Target, the DUF1902 domain-containing protein from Xanthobacter: MKDQLINVEVASHKETGLLLATSSDLPGLMVHGRSLAEIEERLPIAARDILEHQGHRVMAVTVEKSRLSGNFWPAHVTVNASMANAA

Starting antibody Fv, with heavy (HC) and light (LC) chains each numbered sequentially: VH: QVQLQQSGPGLVKPSQTLSLTCGISGDSISTTYSVWNWLRQSPSRGLEWLGRTEYSSEFYNDYAVSMKSRITINPDTSRNQFSLQLNSVTPEDTAVYYCARPKELKYYGLLLTLEVWGRGTLVTVSS VL: QSVLTQPPSASGTPGQRVTISCSGSSSNIGNLFVNWYQQVPGKPPKLLIYYNNQRPSGVSDRFSGSKSGTSASLAISGLQSEDEADYYCEALDPFGIHAVFGGGTKLTVL

Structure prediction before any mutation:
């Protein structure tokens, strides 16, 4: 088993309030939501999709919520992906 | 299988309001995280995104900056449809109008990767 | 605002490989994903490629997409007469809320 930690930033759009989750650790990750709870619900699905398209065999994806510090965006969320070793 | 059925008049006079309806079958307009877009296409302007309504505990509307002063999109849960109203139309609003839904919404927040399209409605703005 | 430039036309013969380019800037193609649509005359656009190089279910593997820098490319291998259509690229704004479309490329199969 190989674990990958993915640091996710969540920004809020100034005019609409729509949230966008992205990560430099997983290029291509783009998840929208109207609350952090929605983002956290969707992140495992999106992360699995990208990792599987990269050829990984994904066994589990979990969200390790980071605490918000202060009242400002961006928020930070940690995603852990457990992948099978290459055969 | 989700399908979109468009209806509305094909001829509108200048300064009047363009009004179109998009019916939804095979899905609910209030499915959690569902997204419902309007677009248009003309030879001179190409494809343009106009706006959307999306459901997340309640409906949220977002409109193209160029359209914000004239456009309204209304969800109607009882009829499982959403409408487009465009006020004060001019001949430059002549186009084929499309409603569209993104690729599978349940997996993550795709807004503008448009997989399901209505057939299109040609609206001509002319006196 | 961002402008996506496509050649207005392209052509090929059956069995050939054709590429269609989409040129943008660092504020669109260089930052976000590119989608491609096929449009047969009289019909709505059909999603052909999303997220630069992903194919929806039911789209032939003869279609492929790529992105490099501020340019994107659609490739069609084993060209067939039914591939004759208009092809549009789409790029999202940096937040993924709004889209811009290329002007389209009319593909003729000779």
């Amino acid at each position: 088993m190989k674990d990958q930690l993915i640091n996710v930033e969540v920004a809020s759009h100034k005019e609409t309030g729509l949230l966008l989750a992205t990560s430099s650790d997983l290029p291509g990750l783009m998840v929208h939501g109207r609350s952090l709870a929605e983002i956290e619900e969707r992140l495992p699905i999106a992360a699995r999709d990208i990792l599987e398209h990269q050829g990984h065999r994904v066994m589990a994806v979990t969200v390790e919520k980071s605490r918000l510090s202060g009242n400002f965006w961006p928020a930070h969320v940690t995603v852990n992906a457990s992948m099978a070793n290459a055969a | 299988q989700v399908q979109l059925q468009q209806s509305g008049p094909g001829l509108v006079k200048p300064s009047q309001t363009l009004s179109l309806t998009c019916g939804i079958s095979g899905d609910s307009i209030s499915t959690t995280y569902s997204v419902w877009n309007w677009l248009r296409q003309s030879p001179s302007r190409g494809l343009e995104w106009l706006g959307r309504t999306e459901y997340s505990s309640e409906f949220y509307n977002d409109y193209a900056v160029s359209m914000k002063s004239r456009i309204t999109i209304n969800p109607d849960t009882s009829r499982n449809q959403f409408s487009l109203q465009l006020n004060s139309v001019t001949p430059e609003d002549t186009a084929v109008y499309y409603c569209a839904r993104p690729k599978e919404l349940k997996y993550y927040g795709l807004l503008l990767t448009l997989e399901v399209w209505g057939r299109g409605t040609l609206v001509t703005v002319s006196s | 605002q961002s402008v996506l430039t496509q050649p207005p036309s392209a052509s090929g013969t059956p069995g050939q490989r054709v590429t269609i380019s989409c040129s943008g800037s660092s504020s669109n193609i260089g930052n976000l994903f590119v989608n491609w649509y096929q449009q047969v005359p009289g019909k709505p656009p059909k999603l052909l490629i999303y997220y630069n190089n992903q194919r929806p279910s039911g789209v032939s593997d003869r279609f492929s997409g790529s992105k490099s820098g501020t340019s994107a490319s659609l490739a069609i291998s084993g060209l067939q007469s039914e591939d004759e259509a208009d092809y549009y690229c789409e790029a999202l704004d940096p937040f993924g809320i709004h889209a811009v479309f290329g002007g389209g490329t009319k593909l003729t199969v000779l």

Every structure here is predicted, and every binding outcome is computed from those structures rather than measured.

## Step 1: Charges in two heavy-chain loops

What happens with HC S56D + HC Y108K, in CDR-H2 and CDR-H3?

Result: The pair ranks far lower than the starting design, which remains the baseline. HC S56 originally touches target R34 and hydrogen-bonds to E38, while HC Y108 lies against target A46 and D49. The mutant cannot be placed reliably. Aspartate may repel E38, and lysine gives up a broad ring, but either could be responsible.

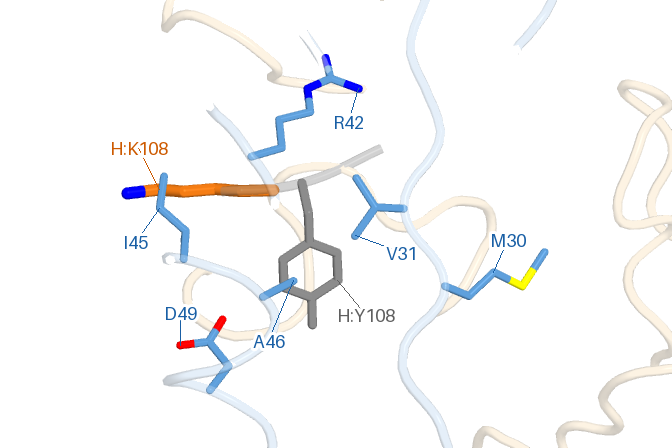
HC Y108K near target R42, I45, A46 and D49, with the old side chain gray, the new one orange and target residues blue. The close-ups each come from a single predicted structure, whose polar contacts are dashed; some don't hold up in repeat predictions, and the text doesn't count them.

## Step 2: Two conservative swaps

How does HC Y107F + LC I97L, in CDR-H3 and CDR-L3, fare?

Result: It is predicted to bind better and becomes the baseline. Without its hydroxyl, HC residue 107 keeps target I45 and adds R42. LC L97 keeps target H13 and L18 and also reaches L20. The pose shifts, letting HC E54 hydrogen-bond to target H32 while some contacts with E38, R34 and H53 lapse. Better nonpolar packing is a plausible cause, though neither mutation can take the credit alone.

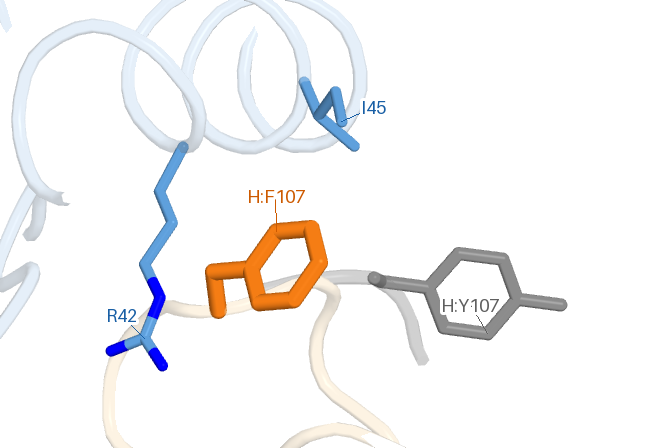
HC Y107F with target R42 and I45, the old binder overlaid on the new pose.

## Step 3: Arginine to tyrosine

HC R52Y removes a positive charge from CDR-H2. What follows?

Result: The mutation is predicted to impair binding severely. HC R52 sits near target R34, so removing it might seem to relieve repulsion, yet no dependable pose emerges. The contacts do not explain this; perhaps the arginine organizes neighboring binder residues.

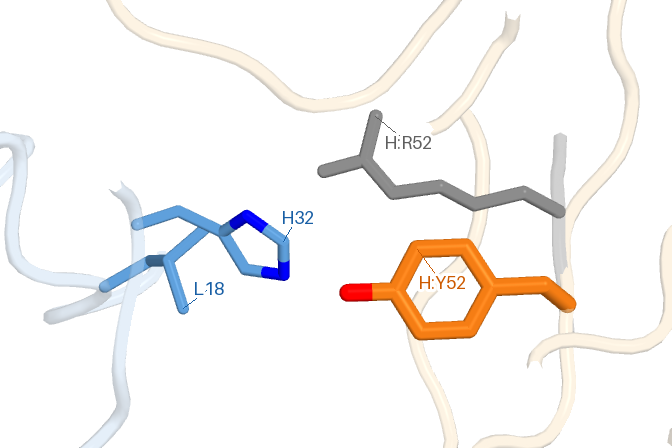
HC R52Y with target L18 and H32.

## Step 4: An amide and a ring

What does HC L111N + LC G96Y do to the third CDRs?

Result: The design underperforms badly in silico. In the baseline, HC L111 rests on target H32 and LC G96 only grazes target T16. The mutant's placement is uncertain. Asparagine may weaken nonpolar packing, or tyrosine may not fit where glycine does.

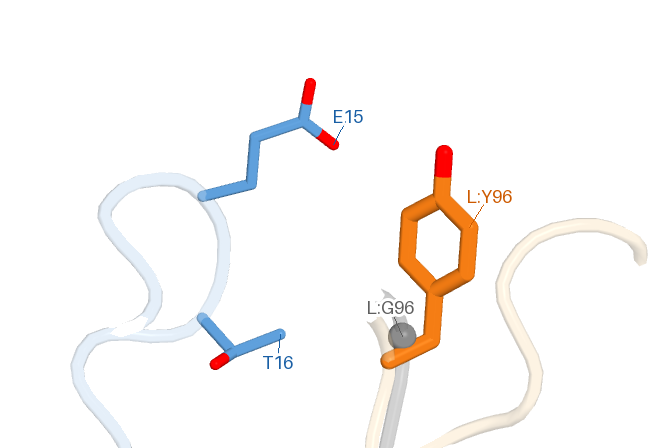
LC G96Y with target E15 and T16.

## Step 5: Replacing two leucines

Where does HC L110I + LC L97Y, again in the third CDRs, rank?

Result: Far below the baseline. HC L110 normally contacts target H32, and LC L97 fits against the strand residues H13, L18 and L20. No trustworthy complex is modelled after the swap. Tyrosine may be too large for that patch, although isoleucine's different branching could also matter.

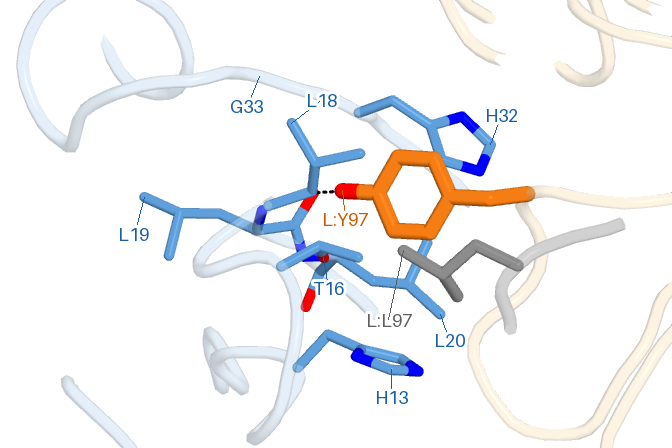
LC L97Y among target H13, L18, L20 and H32.

## Step 6: One hydroxyl

What is the effect of HC Y60F in CDR-H2?

Result: It is predicted to bind worse, so the baseline stands. Both rings lie against target R34, and the contacts leave the loss unexplained. Tyrosine's hydroxyl may suit the polar surroundings of that arginine.

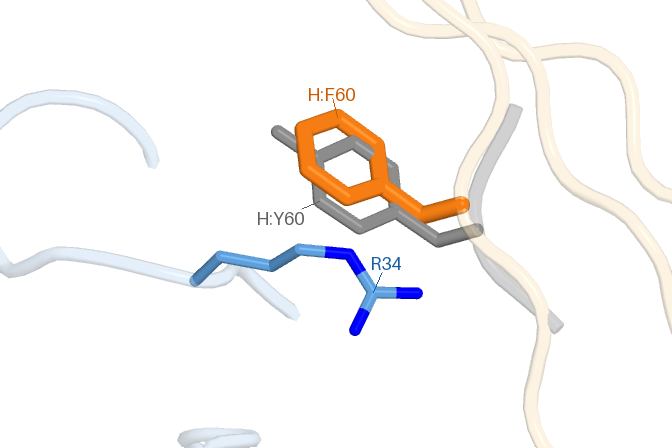
HC Y60F beside target R34.

## Step 7: One ring in, one ring out

How does HC L111F + LC F33N, in CDR-H3 and CDR-L1, compare?

Result: The combination ranks much lower. HC F111 retains the leucine's contact with target H32 and adds L18, but LC N33 loses the phenylalanine's hold on target G28 and M30. HC Y108 also loses its hydrogen bond to target D49. The missing LC ring is a reasonable suspect, though this pair cannot isolate it.

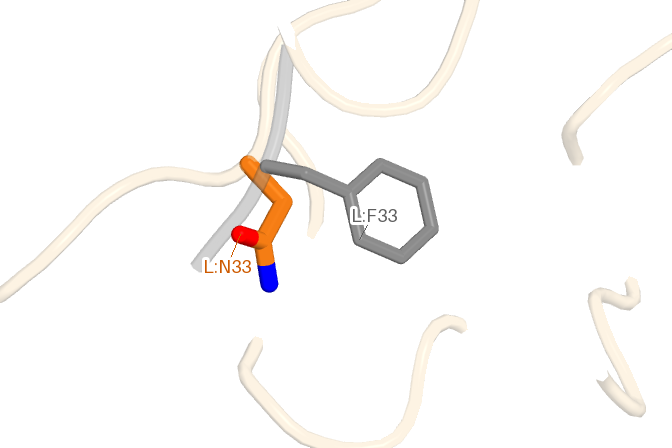
LC F33N, with the old binder overlaid on the new pose and no target residue close enough to draw.

## Step 8: A shorter branch

LC L92V trims a CDR-L3 side chain. How does the design respond?

Result: Predicted binding is far worse. The leucine spans target L20 and M30, whereas valine makes no lasting contact, presumably because it is too short. The pose shifts, and HC E54 leaves target H32. New contacts from HC F107 to target D49 and I50 do not compensate.

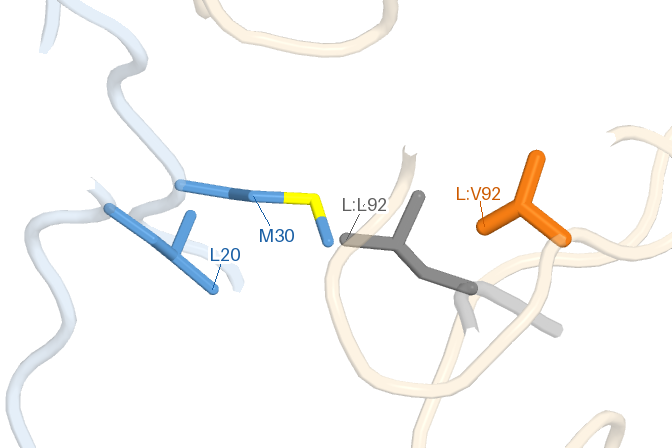
LC L92V with target L20 and M30.

## Step 9: Tyrosine to histidine

What comes of HC Y108H in CDR-H3?

Result: It underperforms the baseline by a wide margin in silico. The tyrosine covers target A46, D49 and I50 on a helix and hydrogen-bonds to D49. Histidine keeps A46 and I50 but loses D49, as does nearby HC K106. The position seems to need both tyrosine's reach and its hydroxyl.

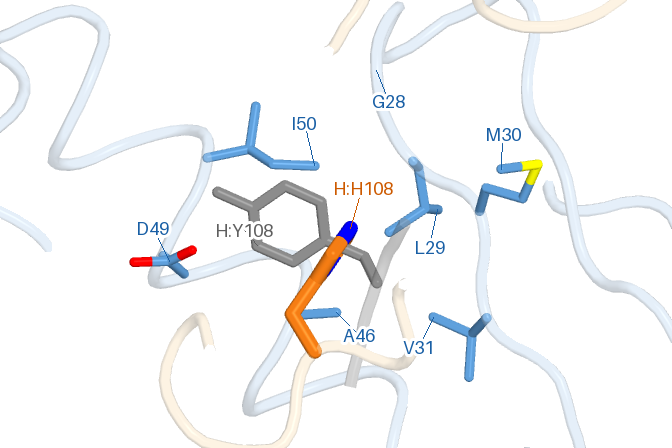
HC Y108H with target M30, A46, D49 and I50.

## Step 10: Aromatic to aliphatic

And what of the neighboring position, with HC F107L?

Result: This is predicted to impair binding greatly. Phenylalanine lies on target R42 and I45, while leucine touches D49 instead, and HC Y108 loses target D49 and I50. A flat ring may both cover the helix and hold its neighbor in place, which hydrophobicity alone does not achieve.

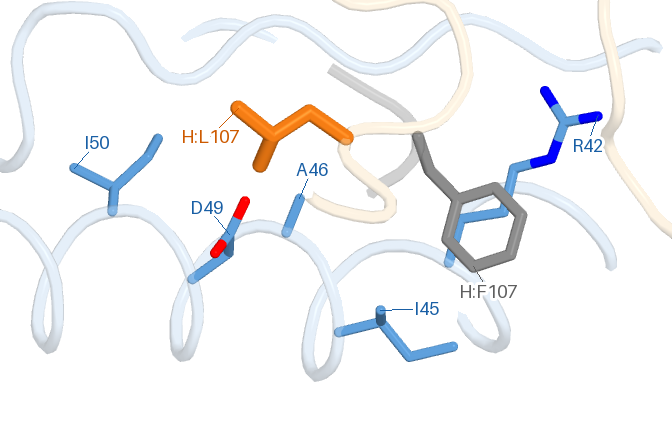
HC F107L with target R42, I45, A46, D49 and I50.

## Step 11: Two light-chain phenylalanines

What happens with LC F33L + LC F95T, in CDR-L1 and CDR-L3?

Result: The design ranks far lower. In the baseline, LC F33 covers target G28 and M30, while LC F95 only brushes target H13. The mutant has no convincing pose. Losing F33 looks more costly from the contacts, but F95 could help shape its loop.

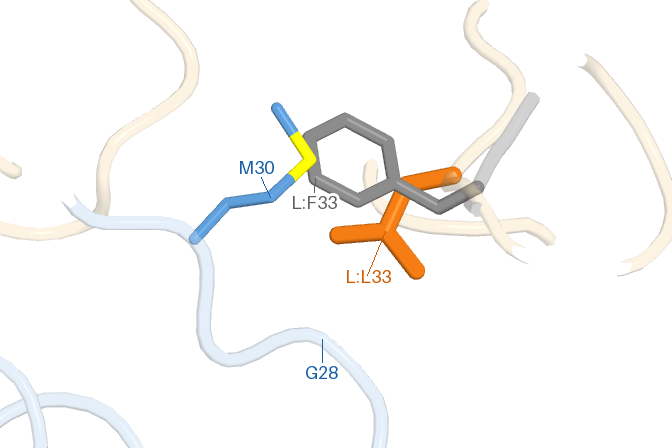
LC F33L with target G28 and M30.

## Step 12: A charge in CDR-L1

How does LC F33E fare on its own?

Result: It is predicted to bind much worse. Glutamate keeps no steady contact where phenylalanine meets target G28 and M30, and the bond from HC Y108 to target D49 disappears. This single mutation suggests that the uncharged loop surface favors a ring, consistent with steps 7 and 11.

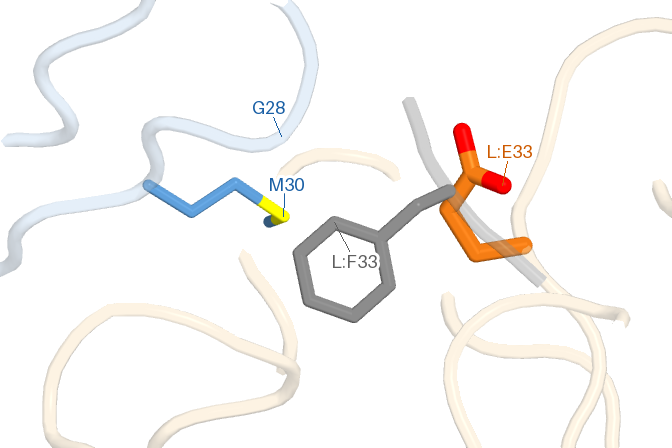
LC F33E with target G28 and M30.

## Step 13: A larger ring

What does LC Y51W in CDR-L2 bring?

Result: A steep drop in rank. Tyrosine touches target G28 and I50; tryptophan keeps I50 but trades G28 for H53. The bulkier ring appears to favor the helix at the expense of the G28 loop.

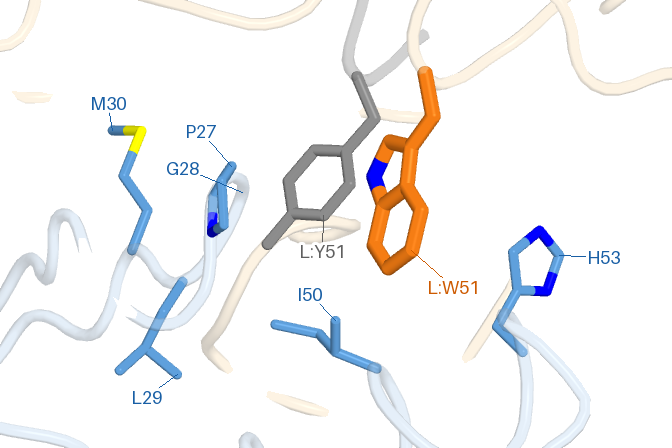
LC Y51W with target G28, M30, I50 and H53.

## Step 14: Tyrosine to glycine

HC Y33G removes a CDR-H1 side chain. What follows?

Result: The mutant outperforms the baseline in silico and replaces it. The tyrosine's hydrogen bond to target E41 and packing on R42 give way to a glancing touch on R42. LC F33 gains target P27, while HC L110 loses H32. Contacts alone do not explain the gain; perhaps removing the ring lets the Fv settle more comfortably.

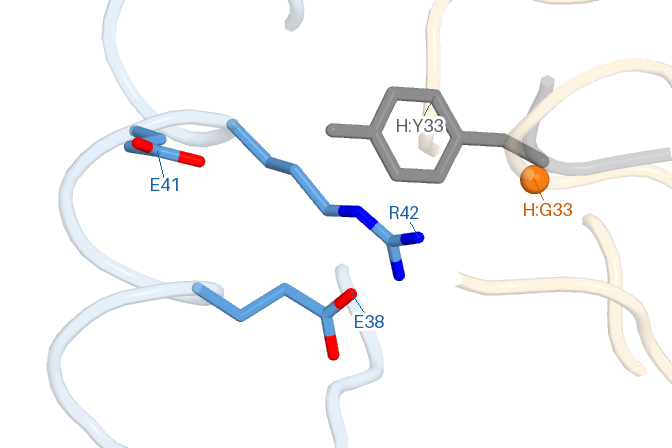
HC Y33G with target E38, E41 and R42.

## Step 15: Proline and isoleucine

How does HC Y60P + LC L32I, in CDR-H2 and CDR-L1, compare?

Result: It ranks far below the new baseline. HC Y60 normally rests on target R34 and LC L32 on target M30, but the mutant cannot be positioned with confidence. Proline removes the ring and constrains the backbone, while isoleucine changes the branching. Their effects cannot be separated.

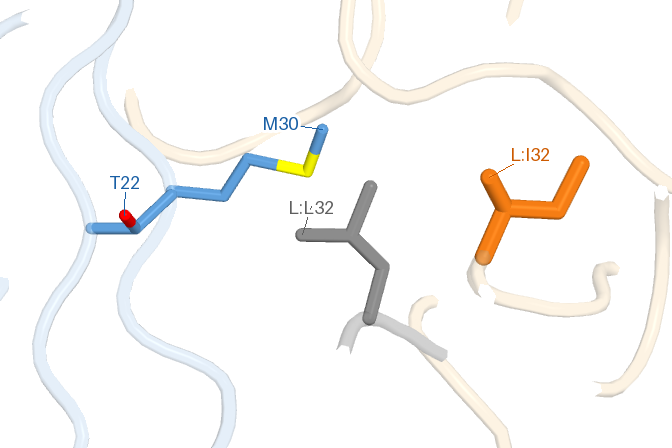
LC L32I with target T22 and M30.

## Step 16: Serine to tyrosine

What is the effect of HC S56Y in CDR-H2?

Result: Binding is predicted to be much worse. Serine's hydrogen bond to target E38 is replaced by packing across H32, G33, R34, E38 and R42. Meanwhile LC F33 loses target P27 and LC L97 loses L20. The ring may wedge the partners apart elsewhere, so touching more of the target need not help.

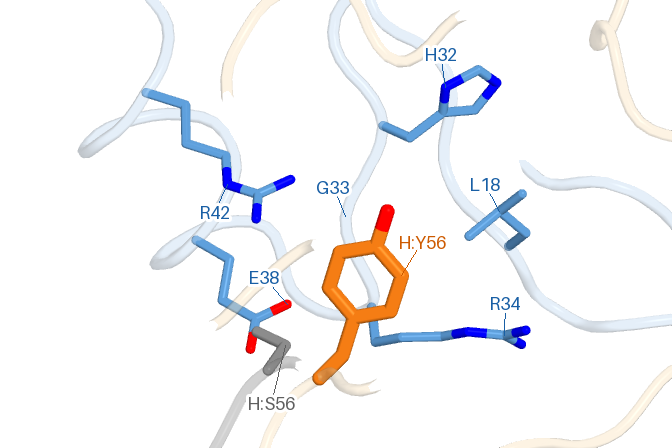
HC S56Y with target H32, G33, R34, E38 and R42.

## Step 17: Replacing two glycines

Where does HC G33D + LC G96T, in CDR-H1 and CDR-L3, rank?

Result: Far lower than the baseline. HC D33 turns a faint contact with target R42 into a salt bridge, and LC T96 skims target T16 as well as the H13 that glycine grazes. However, framework residue HC D62 loses its salt bridge to target R34. That exchange, or lost glycine flexibility at either site, may account for the drop.

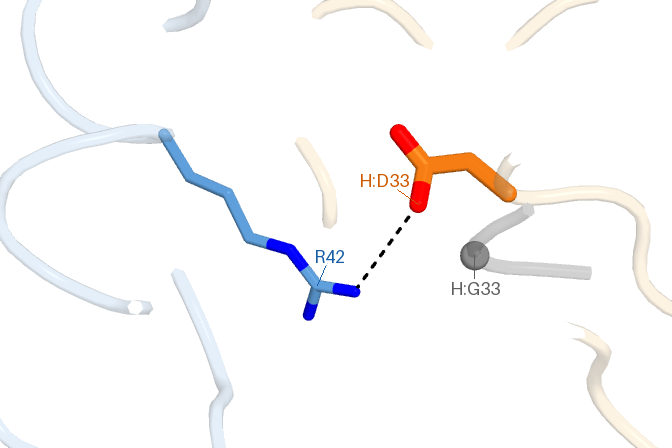
HC G33D beside target R42.

## What the target wants

The best design is the baseline from step 14, carrying HC Y33G + HC Y107F + LC I97L. It ranks far higher than the start, with a moderately confident predicted interface.

Final sequence: VH: QVQLQQSGPGLVKPSQTLSLTCGISGDSISTTGSVWNWLRQSPSRGLEWLGRTEYSSEFYNDYAVSMKSRITINPDTSRNQFSLQLNSVTPEDTAVYYCARPKELKFYGLLLTLEVWGRGTLVTVSS VL: QSVLTQPPSASGTPGQRVTISCSGSSSNIGNLFVNWYQQVPGKPPKLLIYYNNQRPSGVSDRFSGSKSGTSASLAISGLQSEDEADYYCEALDPFGLHAVFGGGTKLTVL

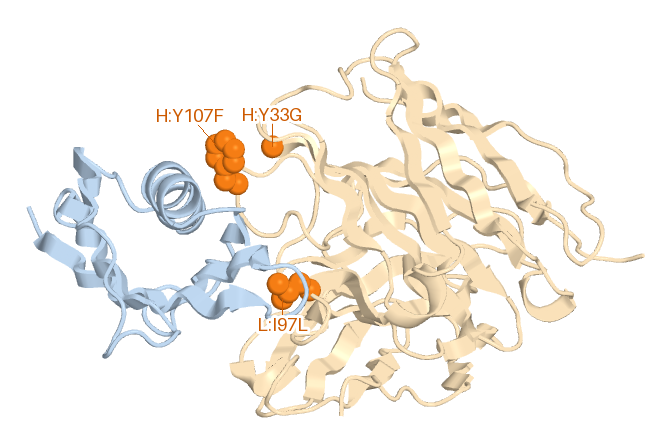
The final complex, with the target pale blue, the binder pale orange and side chains that differ from the start as orange spheres.

Along the target helix, the predictions favor aromatic rings: HC F107 on R42 and I45, and HC Y108 on A46 and I50 with a hydrogen bond to D49. The target's P27, G28 and M30 loop suits LC F33 and LC Y51, with HC G109 bonding backbone to backbone with M30. Leucines suit the strands, with LC L92 and LC L97 around target H13, L18 and L20, and HC L111 on H32.

Around target R34, the favored designs keep acidic HC E54 and HC D62, together with HC Y60 and, despite its like charge, HC R52. Small, polar HC S56 pairs with target E38, HC K68 pairs with target E15, and glycine is preferred to tyrosine at HC 33.

The predictions argue against shrinking HC F107, HC Y108 or LC L92, putting a charge at LC 33, or adding bulk at HC 56 or LC 51. A new contact counts for little when it displaces those already carrying the interface.